Student: The target is a Barwin domain-containing protein from Agaricomycetes incertae sedis: MHFSTLLLTAFAATAAYACTSCPHPGTFSGNIAGYPSATENYCGVTLTSSQVGASISNSFLDPPDESPCGEAITVTLTSDGKTTQAIVVNFGNSLSVGDVNLTTNGLAALAPDSDPNHGTGPGSWTFN

The starting minibinder is: MKPYEKKIWDMLVAFAQEHVEKGYLTPKDFQMIIKYMRKLMKKGKIAEAVEFYLEVAKEKGVPEEILKDFEERLEKYLEKEGISV

The predicted pose of the binder on its target:
Amino acid sequence: MHFSTLLLTAFAATAAYACTSCPHPGTFSGNIAGYPSATENYCGVTLTSSQVGASISNSFLDPPDESPCGEAITVTLTSDGKTTQAIVVNFGNSLSVGDVNLTTNGLAALAPDSDPNHGTGPGSWTFN
Amino acid sequence: MKPYEKKIWDMLVAFAQEHVEKGYLTPKDFQMIIKYMRKLMKKGKIAEAVEFYLEVAKEKGVPEEILKDFEERLEKYLEKEGISV
């Protein structure tokens, strides 16, 4: 009875995973940092002032997948559990697969005190 | 992809990114080029993907010296790995 209830709860918890039917299912873990000062928008996506831009690894351009340009992602800072939405607009060859760089407004959104210098560090993200 | 194919792909993508940053390619150009090269790489047509990019870059005005330097780096990598394409 108690053991069976835990199994059902565990089974239901698997439904809380990130997108499983998209080209890039699962949770990516890595470092959250800011954009370099001289960044290009390789996607040609125009962001509003309230939107957060994201740069992810060049590995997401690899065959056979379609380019993730313009896709929405959810980013979580591990230290405080805060999240922000972002749009993929850039790619970096120095980024590991789980790394993500955000525009300053995204870092501020993750920070406990809205200071973008405090919105960096270990984190995770998923495609919506 | 095989490890050497991944390395060549990474070199091509990084090279194309430099050309966007320097103004030779627009973001639209980059996405179209990547899409075509990805298609060639999926078919195992690695040499064709490299040749395609070098011709496009030349057409977009990338200096021959820069293209030659890239070819030399690629050839050196392939020689080190004992790979013929």
């Amino acid at each position: 009875m108690h053991f069976s209830t835990l199994l059902l709860t565990a089974f239901a918890a698997t439904a809380a995973y990130a997108c499983t039917s998209c080209p890039h299912p699962g949770t990516f873990s890595g470092n959250i940092a800011g954009y370099p000062s001289a960044t290009e928008n390789y996607c040609g996506v125009t962001l509003t002032s309230s939107q957060v831009g994201a740069s992810i690894s060049n590995s997401f351009l690899d065959p056979p997948d379609e380019s993730p340009c313009g896709e929405a992602i959810t980013v979580t800072l591990t230290s405080d559990g805060k999240t922000t939405q972002a749009i993929v607009v850039n790619f970096g060859n120095s980024l590991s697969v789980g790394d993500v760089n955000l525009t300053t407004n995204g870092l501020a959104a993750l920070a406990p005190d809205s200071d973008p210098n405090h919105g960096t560090g270990p984190g995770s993200w998923t495609f919506n | 992809m095989k490890p050497y194919e991944k390395k060549i792909w990474d070199m091509l993508v990084a090279f194309a990114q430099e050309h966007v940053e320097k103004g030779y390619l627009t973001p639209k150009d980059f996405q179209m080029i990547i899409k075509y090269m990805r298609k060639l790489m999926k078919k195992g047509k690695i040499a064709e993907a490299v040749e395609f990019y070098l011709e496009v870059a030349k057409e977009k005005g990338v200096p021959e010296e820069i293209l030659k330097d890239f070819e030399e780096r690629l050839e050196k990598y392939l020689e080190k790995e004992g790979i013929s394409v």

Tutor: However plausible they seem, all the structures and binding effects here are predicted, not measured.

Student: What does Lys6→Met/Met41→Val do to the starting binder?

Tutor: Predicted affinity is far lower. In the binder's first helix, Lys6 forms a salt bridge with target Asp62, while Met41, in the second helix, only grazes target Pro63. The variant has no reliable placement on the target, so its contacts are unknown. Neutral methionine cannot keep the salt bridge, which may explain the loss, but this pair alone cannot separate the replacements.

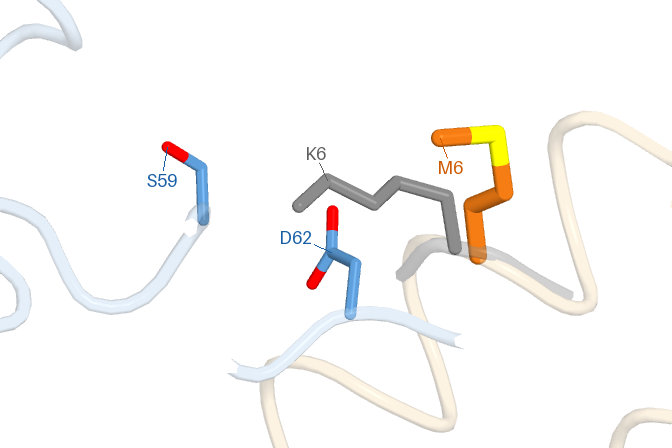
Lys6→Met is overlaid on the parent's pose near target Ser59 and Asp62, with the old side chain gray, the new one orange and target residues blue. The close-ups each come from a single predicted structure, whose polar contacts are dashed; some don't hold up in repeat predictions, and the text doesn't count them.

Student: How about Asp10→Gly/Ala14→Gly, both in the first helix?

Tutor: This variant badly underperforms the starting sequence in silico. Binder Asp10 sits near the similarly charged target Asp62, and binder Ala14 brushes target Asn93. Removing a repulsion sounds helpful, yet no convincing complex emerges. Glycine makes a backbone flexible, so the replacements may destabilize the helix.

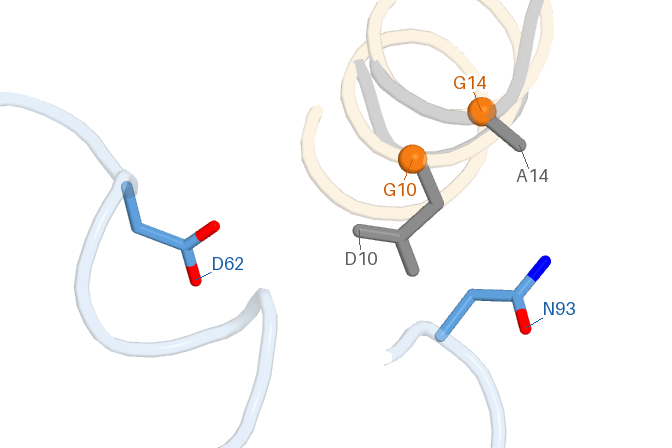
Asp10→Gly/Ala14→Gly is superimposed on the parent's pose beside target Asp62 and Asn93.

Student: And Val13→Thr/Gln17→Leu, along the same helix?

Tutor: The modelled interface deteriorates sharply. Binder Val13 lightly touches target Asn58 and Leu61, while binder Gln17 rests against target Tyr42 and hydrogen-bonds to Asn58. The variant's position is uncertain. Leucine's side chain cannot make that hydrogen bond, and threonine puts a hydroxyl where there was a methyl, so either could contribute.

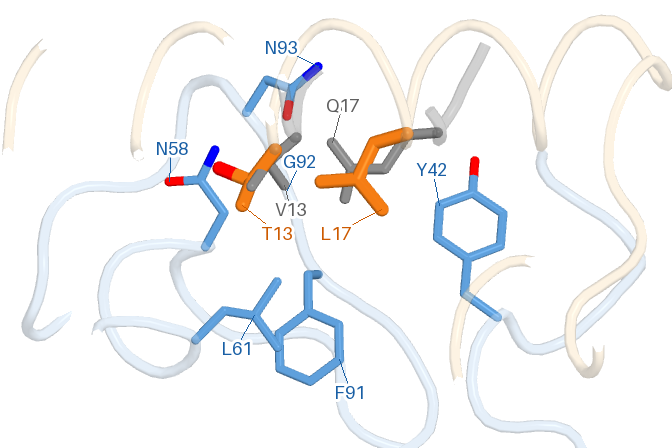
Val13→Thr/Gln17→Leu appears with target residues including Tyr42, Asn58 and Leu61.

Student: What happens with Glu21→Tyr/Phe30→Met?

Tutor: Predicted affinity falls steeply. Binder Glu21, in the first helix, contacts target Glu40 and hydrogen-bonds to target Tyr42. From the second helix, binder Phe30 lies against that tyrosine and target Leu61. The new contacts cannot be read reliably, but flexible methionine may be a poor substitute for a flat ring on this hydrophobic patch.

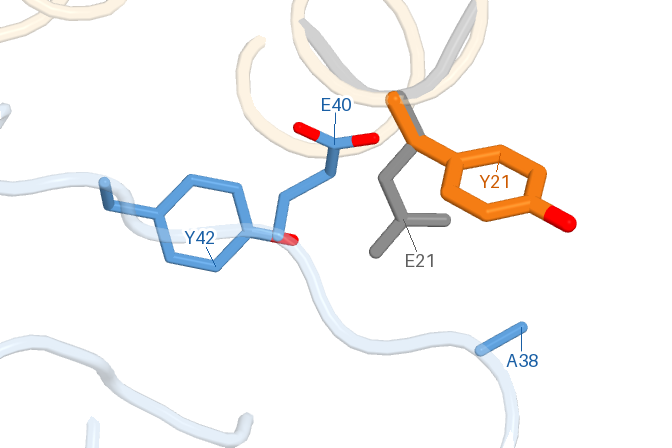
Glu21→Tyr is overlaid on the parent's pose near target Ala38, Glu40 and Tyr42.

Student: What does Met41→Val do by itself?

Tutor: It outperforms the starting binder in silico and becomes the parent sequence. Where methionine only skims target Pro63, valine settles against it, suggesting that its compact hydrophobic shape suits the proline ring. This also points to Lys6→Met as the likely problem in the earlier pairing.

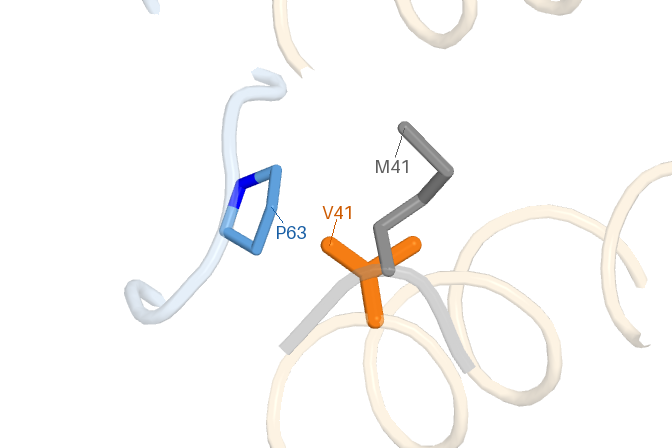
Met41→Val is shown beside target Pro63.

Student: From that parent sequence, how does Phe30→Val/Lys42→Arg fare?

Tutor: It underperforms by a wide margin in silico. In the parent, binder Phe30 meets target Tyr42 and Leu61, and binder Lys42, in the second helix, leans on target Pro64. The variant finds no dependable arrangement. Arginine preserves the charge whereas valine gives up much of phenylalanine's reach, so position 30 is the likelier cause, though it is not isolated.

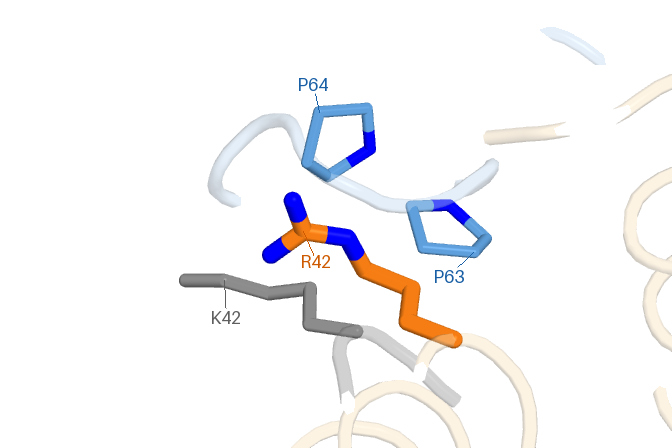
Lys42→Arg is superimposed on the parent's pose beside target Pro63 and Pro64.

Student: What about Gln31→Met/Arg38→Val, in the second helix?

Tutor: The modelled interface deteriorates severely. Binder Gln31 hydrogen-bonds to the target's Ser67 and Tyr42 backbone and touches its Cys69. Binder Arg38 hydrogen-bonds to the backbone of target Leu61 and Asp65 and lies along the loop from Pro63 to Glu66. Neither new side chain can reproduce those bonds, which may be why no clear binding mode appears.

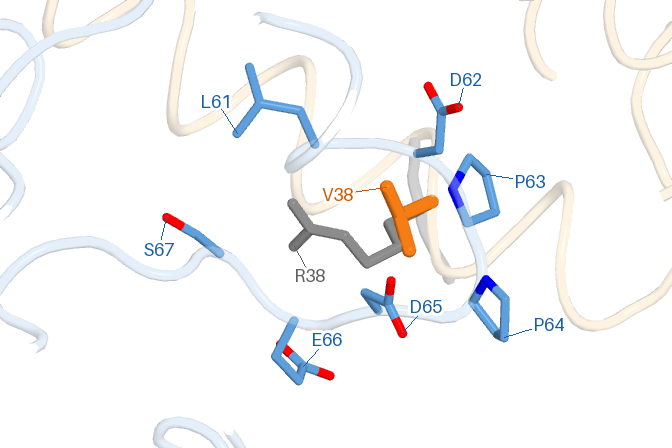
Arg38→Val is shown with the target stretch from Leu61 to Ser67.

Student: And Glu21→Ile/Lys42→Trp?

Tutor: Predicted affinity is much lower. Isoleucine cannot keep binder Glu21's hydrogen bond to target Tyr42, and tryptophan puts a bulky ring where binder Lys42 meets target Pro64. Without a trustworthy model of this complex, lost bonding and crowding both remain possible.

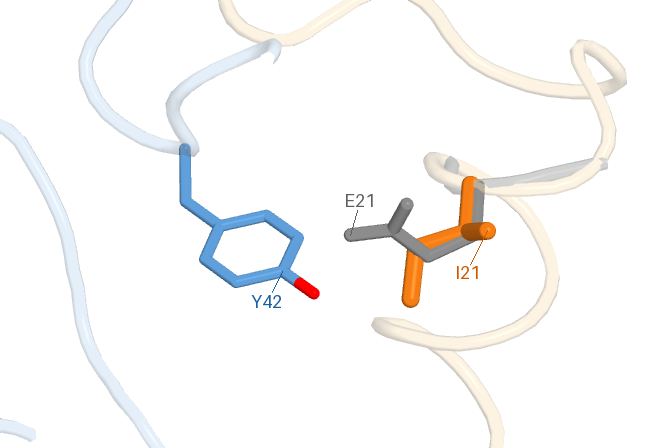
Glu21→Ile is overlaid on the parent's pose next to target Tyr42.

Student: How does Asp10→Ile/Pro27→Ser compare?

Tutor: In silico, it greatly underperforms the parent sequence. Binder Pro27, in the second helix, nestles against target Asn41, Tyr42 and Gly44, and the variant cannot be placed with any certainty. Losing the proline ring may cost more than is gained by removing binder Asp10's charge near target Asp62. Alternatively, Asp10 may be useful in a way its contacts do not show.

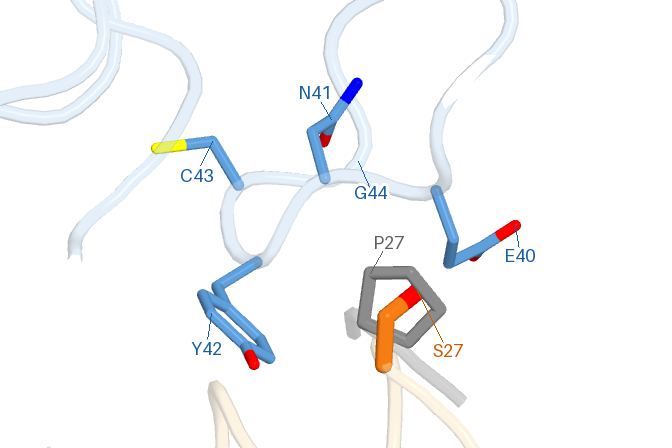
Pro27→Ser is superimposed on the parent's pose beside the target loop from Glu40 to Gly44.

Student: What comes of Val20→Asn/Gln31→Leu?

Tutor: A large drop in predicted affinity. Binder Val20, in the first helix, offers target Tyr42 a hydrophobic surface, while binder Gln31 bonds to that tyrosine's backbone and target Ser67. The variant's contacts are unresolved, but it plausibly mismatches both sites, making the nonpolar one polar and the polar one nonpolar.

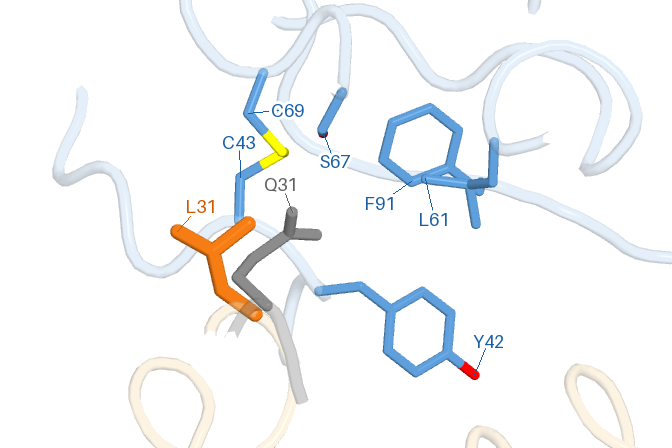
Gln31→Leu is overlaid on the parent's pose among target residues including Tyr42, Ser67 and Cys69.

Student: And Val20→Ile/Arg38→Gln?

Tutor: The modelled interface deteriorates, though less drastically. Isoleucine still meets target Tyr42, and glutamine keeps the hydrogen bonds to the backbone of target Leu61 and Asp65. However, glutamine lies against only target Pro63, where arginine reaches through Glu66. The binder also shifts, and its Pro27 loses contact with target Tyr42. Arginine's length may therefore matter beyond its hydrogen bonds, although isoleucine could share the blame.

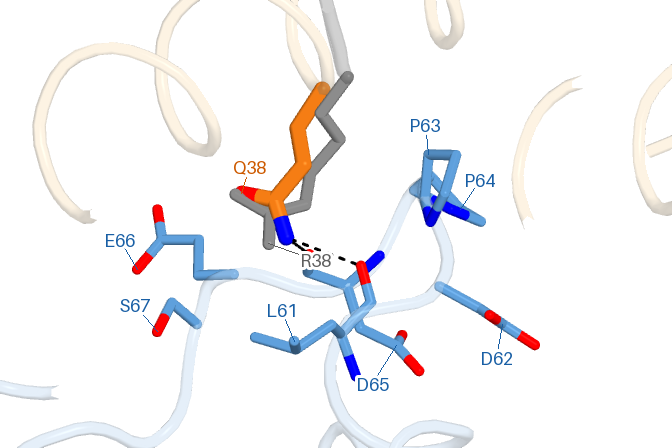
Arg38→Gln appears alongside target residues Leu61 through Ser67.

Student: What about Val20→Trp/Arg38→Leu at the same positions?

Tutor: Predicted affinity is far lower, and no credible bound arrangement emerges. Tryptophan may be too large for valine's place against target Tyr42, and leucine lacks the groups with which arginine bonds to the target backbone.

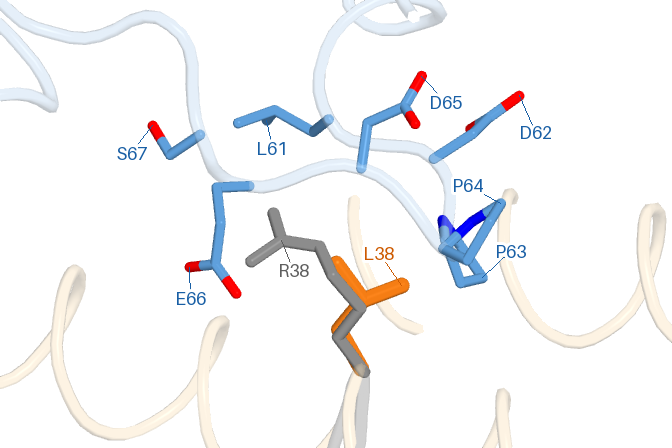
Arg38→Leu is superimposed on the parent's pose along target residues Leu61 through Ser67.

Student: How does Ala14→Glu/Glu21→Lys turn out?

Tutor: The modelled interface improves, and both replacements join Val41 in the parent sequence. Binder Glu14 makes fuller contact with target Asn93 than alanine does. Binder Lys21 trades the hydrogen bond to target Tyr42 for a salt bridge with target Glu40. Matching that negative charge is an appealing explanation, but the binder also shifts, and neither replacement is tested alone.

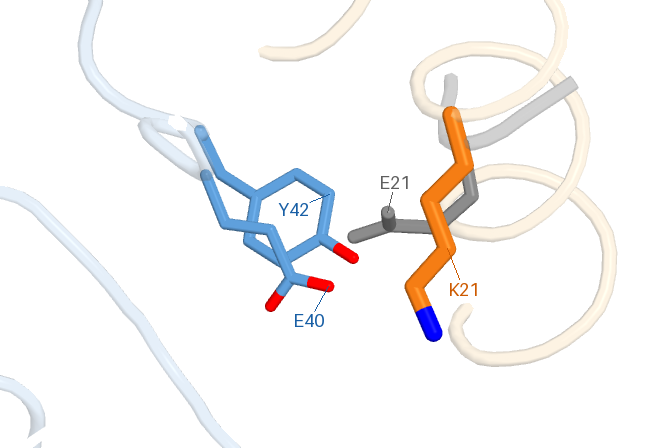
Glu21→Lys is shown with target Glu40 and Tyr42.

Student: What is the effect of Gln31→Asn?

Tutor: It heavily underperforms the new parent sequence in silico. Binder Gln31 hydrogen-bonds to the target's Tyr42 backbone and Ser67, and sits against its Cys43 and Cys69. Asparagine loses those bonds and only grazes the tyrosine and cysteines. Elsewhere, binder Arg38 gains a hydrogen bond to the backbone of target Asp62 but loses its packing against Asp65. Asparagine carries the same amide on a chain one carbon shorter, so reach appears crucial.

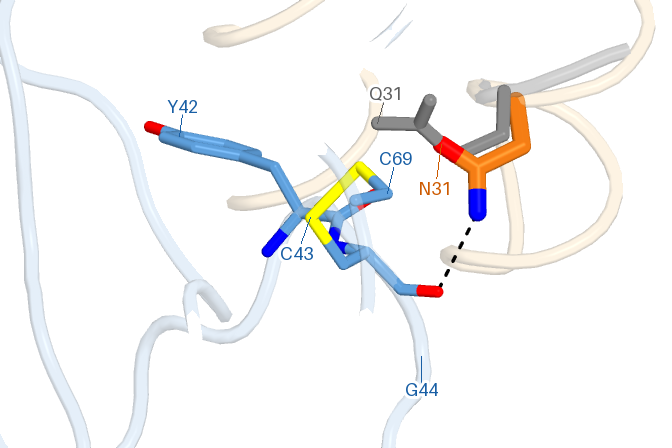
Gln31→Asn is shown near target Tyr42, Cys43 and Cys69, with the parent overlaid on the variant's pose.

Student: And Glu14→Asp/Val20→Ile?

Tutor: Predicted affinity is much lower. At binder position 14, contact with target Asn93 gives way to a hydrogen bond with target Asn58, while binder Ile20 stays against target Tyr42. The binder moves, and its Gln31 loses contact with target Cys69. Either the shorter acid or the bulkier isoleucine could disturb the fit. Both variants containing Ile20 shift and underperform, but each carries another replacement.

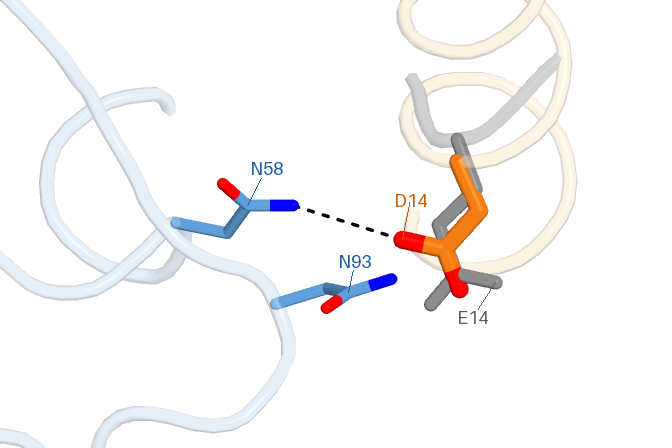
Glu14→Asp appears with target Asn58 and Asn93.

Student: What does Val41→Phe/Val85→Leu do?

Tutor: It outperforms the parent sequence in silico, and both replacements are kept. Binder Phe41 rests on target Pro63, as valine does, and aromatic rings often stack well against proline. Position 85, at the binder's tail, has no consistent target contact before or after. Phenylalanine is thus the likelier contributor, though the contacts do not settle it.

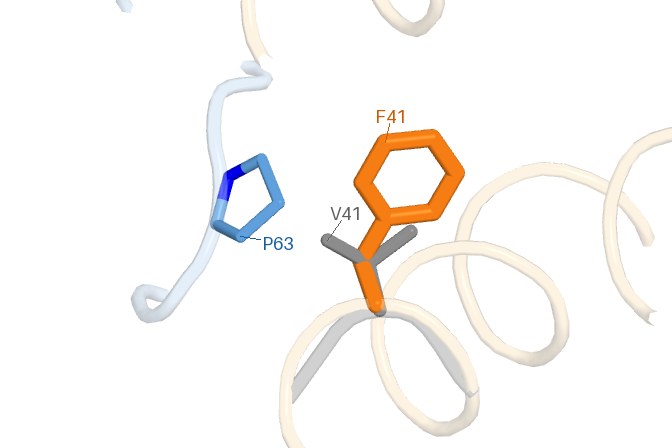
Val41→Phe is shown beside target Pro63, with the parent overlaid on the variant's pose.

Student: Which sequence ranks highest overall?

Tutor: That last variant, whose predicted affinity is far higher than the starting binder's and whose interface is modelled with confidence. It carries Ala14→Glu/Glu21→Lys/Met41→Phe/Val85→Leu and reads: MKPYEKKIWDMLVEFAQEHVKKGYLTPKDFQMIIKYMRKLFKKGKIAEAVEFYLEVAKEKGVPEEILKDFEERLEKYLEKEGISL

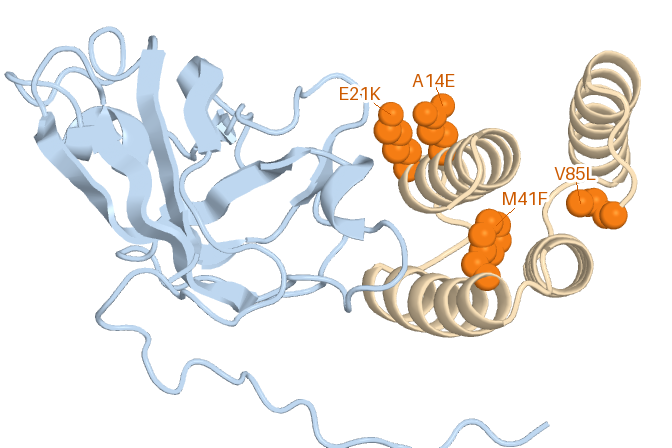
The final complex shows the target in pale blue and the binder in pale orange, with side chains that differ from the start as orange spheres.

Student: So what does this target want from a binder?

Tutor: The predictions favor long polar side chains that reach its loops. The clearest case is binder Gln31, bonding to the target's Tyr42 backbone and Ser67. Paired replacements also support binder Glu14 beside target Asn93, and positive charges facing the target's acids: binder Lys6 at Asp62, Lys21 at Glu40, and Arg38, which bonds to the target backbone and forms a salt bridge with Glu66 in the final model.

They also favor well-fitted hydrophobic surfaces: binder Val20, Pro27 and Phe30 around target Tyr42, with polar Gln17 alongside, and phenylalanine or valine at binder position 41 against target Pro63. Binder Met1, Trp9 and Lys42 line the target's Leu61 to Pro64 stretch, though Met1 and Trp9 are never varied.

The predictions discourage shortening binder Gln31. With less certainty about individual causes, they also disfavor exchanging hydrogen-bonding or salt-bridging side chains for hydrophobic ones, removing the rings around target Tyr42, and putting glycines into the binder's first helix.